# Editing a minibinder against a Streptomyces ACB domain

We start with a 93-residue minibinder that lays its third and fourth helices against an ACB domain-containing protein from Streptomyces.

The target sequence: MSVGLDNPEFAQAAENIKRLTDTPDTDTRLKLYAYFQQAIIGDASTHAPAGTLDFAAKAKWHAWNEVRGMDQSEATLKYIELAKAVLQR

The starting design: SDDDDDDDRRRAIRDVERMIRALRNGDKDVDRLKRLIRSIARSSRGMPPRARRIVLLATLVVDDLDDDDDDDDDDNRRTLMKLLSYLRRLLRQ

Every structure and binding outcome here is computed, and none is measured.

On binder helix 3, L57 and V61 meet target F36, while R50 and D64 form salt bridges with target D6 and K18. Helix 4 runs from target K60 past W64 and I40 to L5. Each design edits the running best, initially this one, and only improvements carry forward.

## Design 1: N76E, L83G, Y86F

On helix 4, N76 grazes target Y33 and Q37, L83 meets L5 and I40, and Y86 touches L5 and hydrogen-bonds to D6. The edits render the binder far less potent in predicted binding. E76 gains a salt bridge to target K60, but glycine strips away packing and phenylalanine loses the hydrogen bond, probably outweighing that gain.

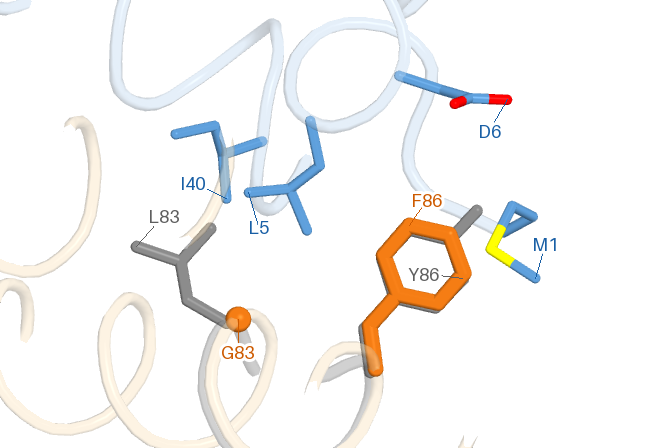
Y86F and L83G near target L5, D6 and I40, with old side chains gray, new ones orange and target residues blue. Only one of the repeated predictions is pictured each time, with dashes for its possible hydrogen bonds; the text counts only contacts that most of the models share.

## Design 2: R50Y, R53F, D75E

R50 pairs with target D6, R53 lies against P8 and A11, and D75 against W64. With these edits in place, predicted binding falls sharply. The binder cannot be placed reliably, so we have no contacts to explain why.

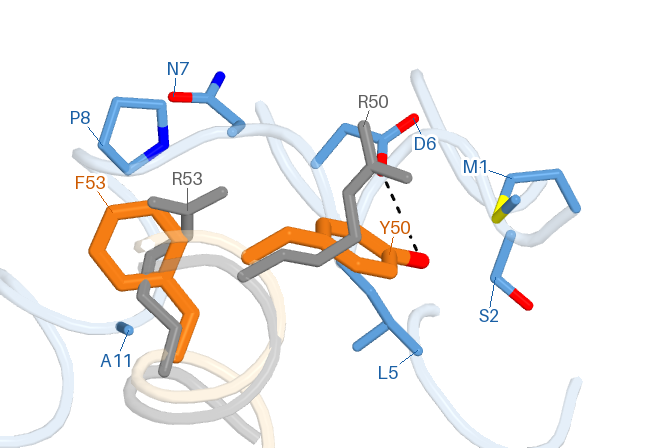
R53F and R50Y near target D6, P8 and A11.

## Design 3: R53E, D72T, D75T

We revisit R53 and D75, adding D72, which pairs with target K60. According to the prediction, the edits make the binder worse at holding the target. E53 loses target A11 and T72 loses the salt bridge; either might contribute.

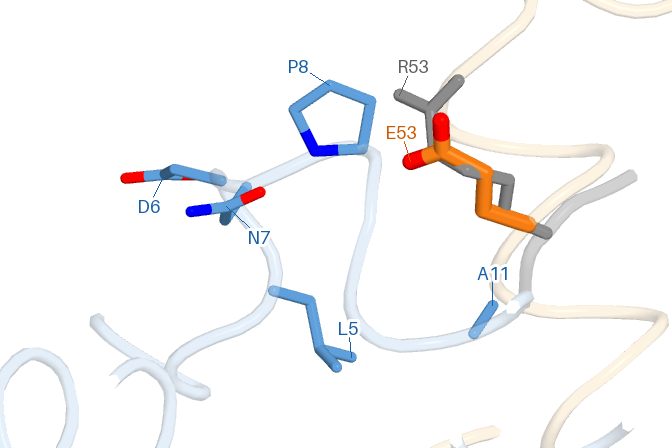
R53E near target D6, P8 and A11.

## Design 4: L60V, L83I

L60, on helix 3, touches target A14, E15 and K18, while L83 touches L5 and I40. The pair leaves predicted potency about the same. V60 meets target A14 and F36, and I83 keeps both partners, suggesting that these sites tolerate other branched hydrophobic side chains.

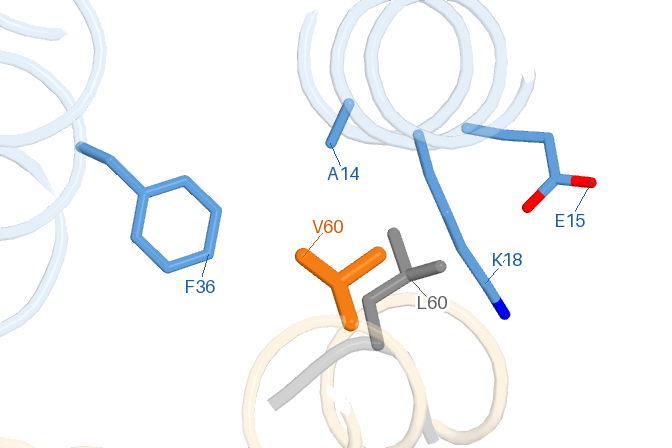
L60V near target A14, E15, K18 and F36.

## Design 5: I54Y, L57I, T79L

I54 rests on target L5, and L57 on F10, A11 and F36. T79 hydrogen-bonds to target Q37 and touches I40. With these edits, modelled binding falls. Y54 adds hydrogen bonds and L79 adds packing, but I57 loses target F36 and L79 cannot hydrogen-bond to Q37. Those losses may matter more.

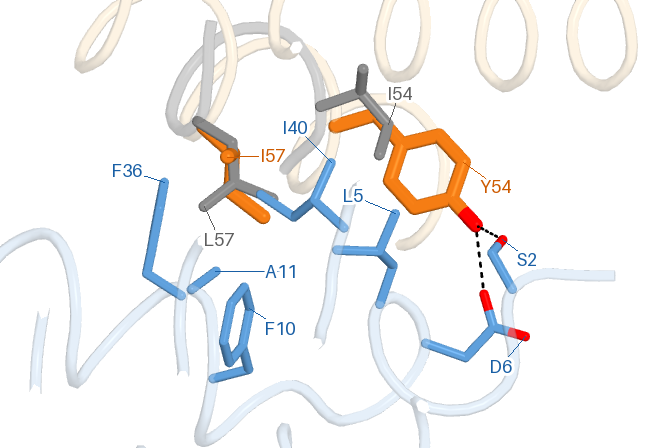
L57I and I54Y near target L5, F10 and F36.

## Design 6: T59R, D72E, L83I

T59 has no steady partner, D72 pairs with target K60, and L83 meets L5 and I40. The prediction is a better hold, so all three edits enter the running best. R59 finds no steady partner either, E72 keeps the bridge, and I83 retains target I40. Glutamate's longer reach might help, but the contacts offer no clear explanation.

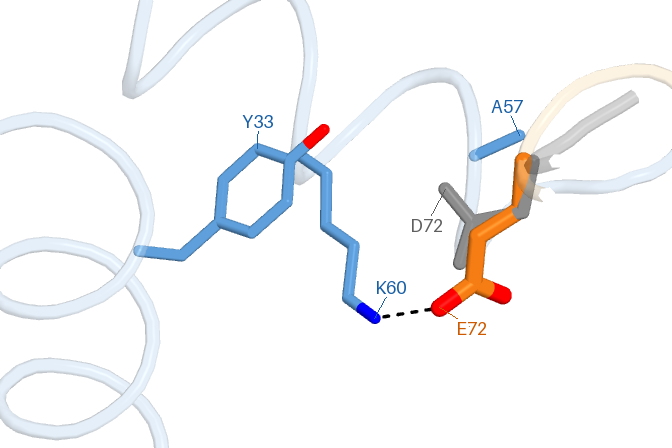
D72E near target A57 and K60.

## Design 7: D69H, K82Y

Loop residue D69 sits near the like-charged target D54, and K82 touches target M1 and I40. These edits render the binder neither more nor less potent, as modelled. Y82 spreads over target L5, I40 and I41. Histidine removes one repulsion, but binder D71 now approaches target D54, perhaps cancelling the benefit.

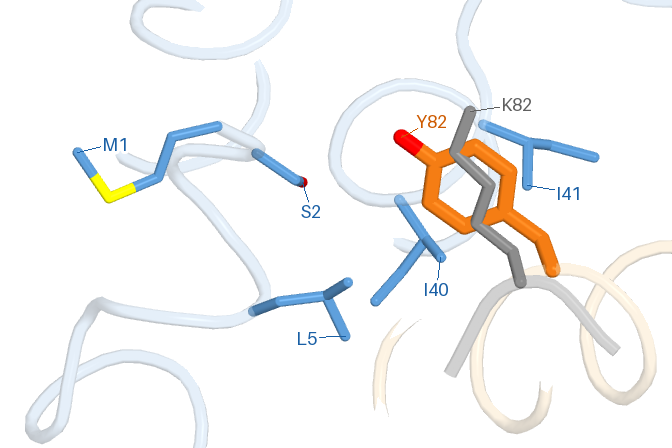
K82Y near target L5, I40 and I41.

## Design 8: D75V, L90V

On helix 4, D75 lies against target W64, while L90 makes no lasting contact. With both valines in place, predicted binding rises, and we carry them forward. V75 still meets target W64, and V90 stays out of contact. A nonpolar group plausibly suits tryptophan's ring better than a carboxylate, though neither edit is tested alone.

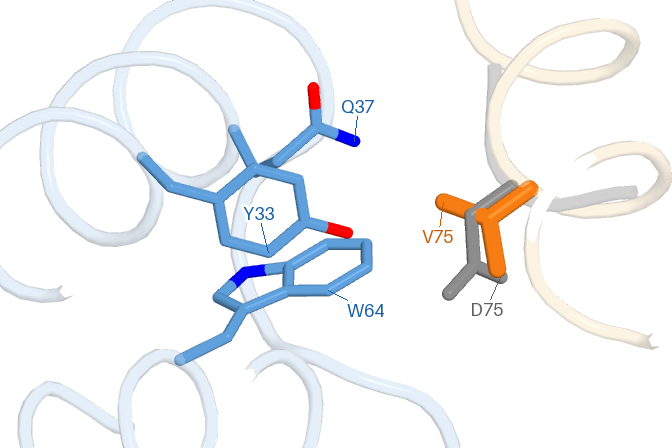
D75V near target Y33, Q37 and W64.

## Design 9: R53Y, L57Q, D63P

R53 touches target P8 and A11, L57 nestles among L5, F10, A11 and F36, and D63 brushes K18. The predicted hold is far worse. Y53 hydrogen-bonds to target Q12, but Q57 only skims the surface. Polar glutamine probably suits this hydrophobic patch poorly, and proline may distort helix 3.

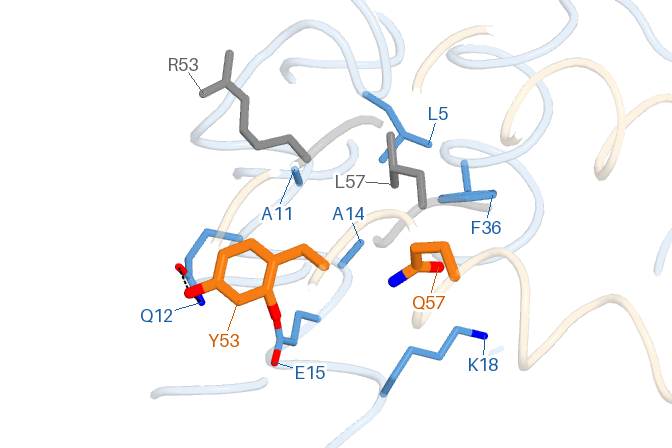
L57Q and R53Y near target A11, Q12 and F36.

## Design 10: R53H, T79Y

R53 again starts against target P8 and A11, and T79 against Q37 and I40. The pair renders the binder much less potent in the prediction. No dependable arrangement emerges, so crowding by tyrosine is only a guess.

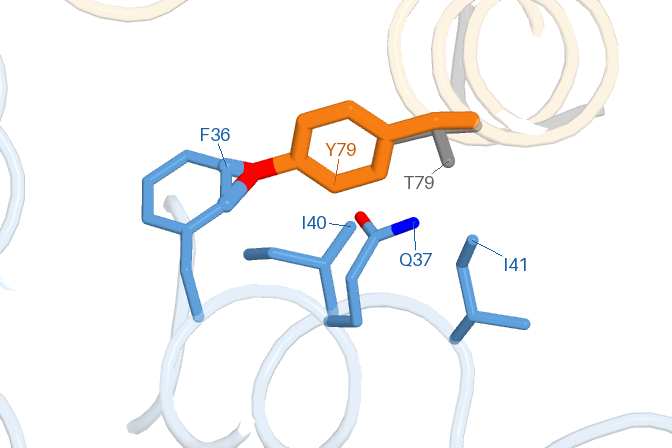
T79Y near target F36, Q37 and I40.

## Design 11: I54V, T79S

By now I54 only grazes target L5, while T79 still hydrogen-bonds to Q37. With both trimmed, computed binding stays level. S79 keeps that bond and trades target I40 for I41, suggesting that a small hydroxyl-bearing side chain is enough.

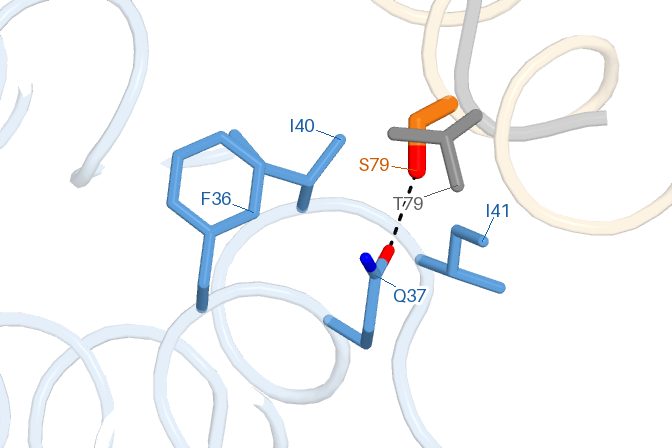
T79S near target Q37, I40 and I41.

## Design 12: R50I, D64S, Y86R

R50 and D64 pair with target D6 and K18, and Y86 covers M1, L5 and D6. According to the prediction, these edits weaken the hold. Both original salt bridges go, and R86 forms its own with target D6 while losing M1. That new bridge apparently cannot repay the losses.

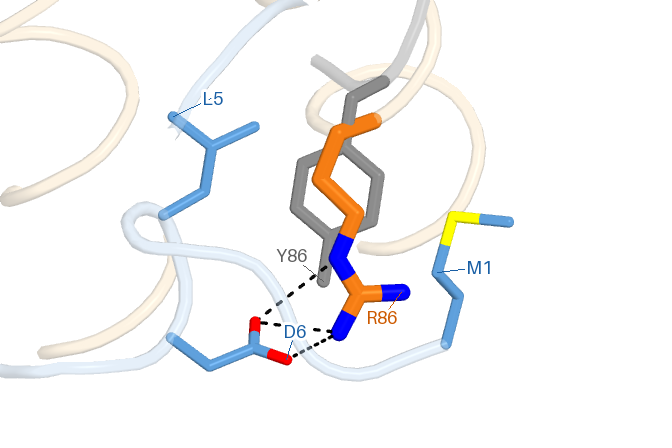
Y86R near target M1, L5 and D6.

## Design 13: L60Y, D71F

L60 meets target A14, E15 and K18, and D71 touches the target's loop at P49. The two aromatics lower predicted potency. F71 adds target A57 and W61, while Y60 leaves A14 and E15 and reaches F36. Binder I83 also loses target I40, so the added bulk may shift the fit.

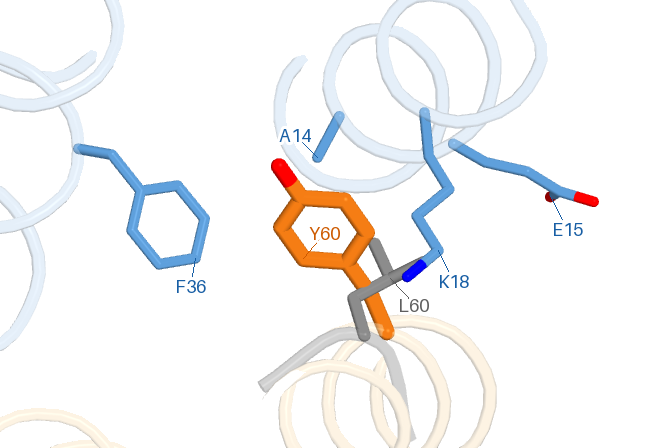
L60Y near target A14, E15, K18 and F36.

## Design 14: D71Y, E72D, V75H

These helix 4 residues face target P49, K60 and W64, respectively. With the edits in place, modelled binding drops steeply. All three contacts survive, so they don't explain the drop. One possibility is that histidine, being more polar than valine, suits target W64 less well.

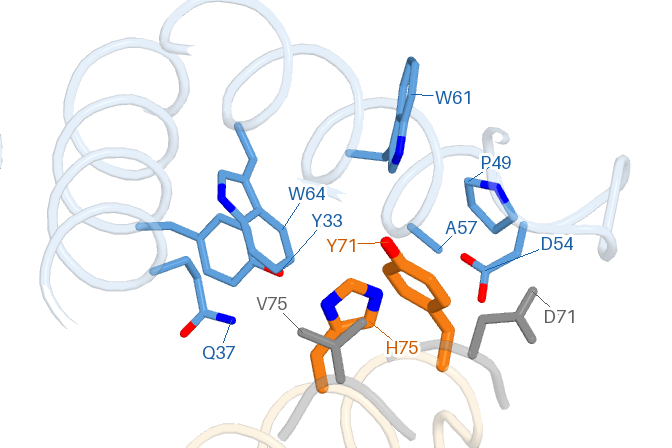
D71Y and V75H near target P49, A57 and W64.

## Design 15: D70Q, R78Y, T79L

Loop residue D70 has no steady partner, R78 leans on target I41, and T79 hydrogen-bonds to Q37. The binder is predicted to hold far less well. Y78 keeps target I41, but L79 again sacrifices the hydrogen bond. It also reaches target F36 as binder V61 loses that contact, hinting at crowding.

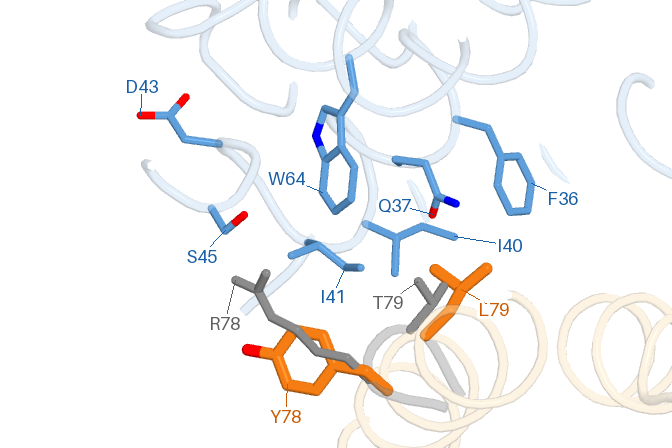
T79L and R78Y near target F36, Q37 and I41.

## Design 16: L60M, Y86M

L60 sits against target A14, E15 and K18, and Y86 against M1, L5 and D6. The methionines render the binder far less potent, as computed. M60 keeps its partners, whereas M86 retains only target L5. Losing tyrosine's ring and hydrogen bond is a likely cause, though not isolated.

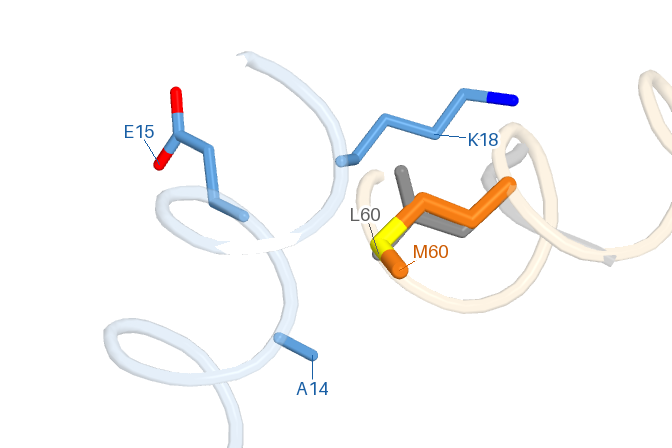
L60M near target A14, E15 and K18.

## Design 17: D64N, E72A

D64 pairs with target K18, and E72 pairs with K60 while lying near D54. With both charges removed, predicted binding stays level. Neither replacement makes a lasting contact. Perhaps these bridges contribute little, or relief from the repulsion with target D54 offsets their loss.

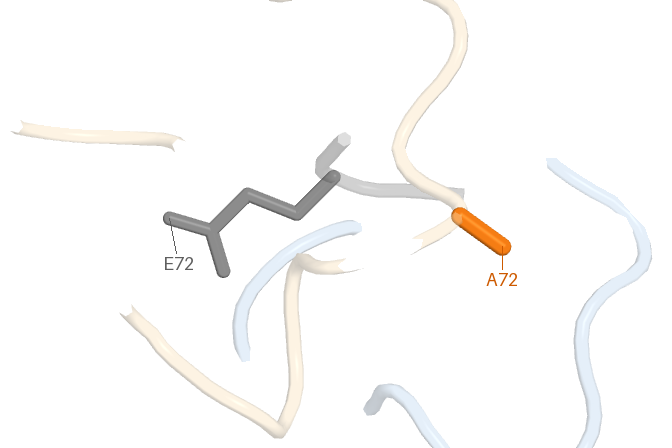
E72A, with the old binder laid onto the new pose and no target residue close enough to draw.

## Design 18: R53G, L60V

R53 touches target P8 and A11, and L60 touches A14, E15 and K18. According to the prediction, the edits improve the hold, and both are kept. G53 just brushes target A11, and V60 retains A14 and E15. Binder P49 now reaches target P8, and binder L56 reaches Q12. Smaller side chains may let helix 3 settle closer, though we cannot credit either edit alone.

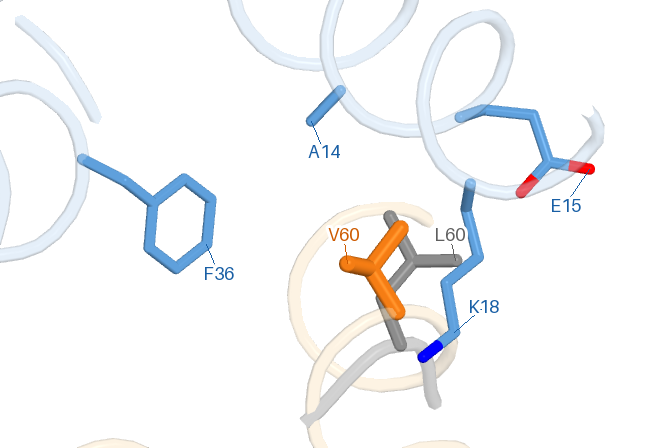
L60V beside target A14, E15, K18 and F36.

## What this target wants

Design 18 is the overall best, with predicted binding far better than at the start. It carries R53G, T59R, L60V, D72E, D75V, L83I and L90V.

Its sequence: SDDDDDDDRRRAIRDVERMIRALRNGDKDVDRLKRLIRSIARSSRGMPPRARGIVLLARVVVDDLDDDDDDEDDVNRRTLMKILSYLRRVLRQ

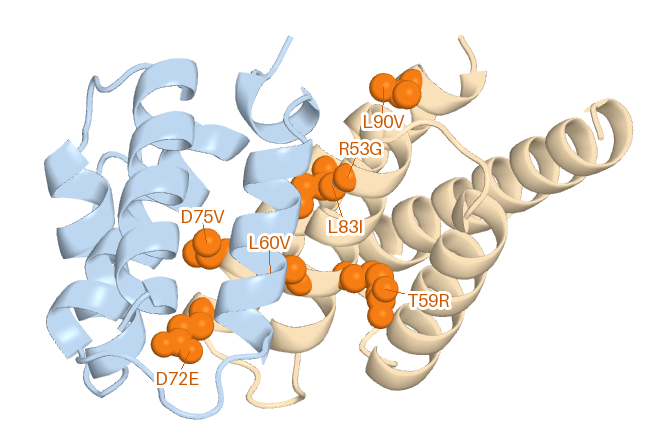
The final complex, with the target pale blue, the binder pale orange and changed side chains as orange spheres.

Because edits always come in groups, our lessons are inferences. The predictions favor a hydrophobic center: binder L57 and V61 on target F36, leucine or isoleucine at 83 on target L5 and I40, and valine at 75 against target W64. They also favor a compact helix 3 face, with glycine at 53 alongside valine at 60.

Around that center, they favor a small hydroxyl-bearing residue at 79 for target Q37, and tyrosine at 86 with arginine at 50 for target D6. The salt bridges from binder 64 and 72 look dispensable when removed together. The predictions argue against glutamine at 57, proline within helix 3, bulky residues at 60 or 79, glycine at 83, and replacing the tyrosine at 86.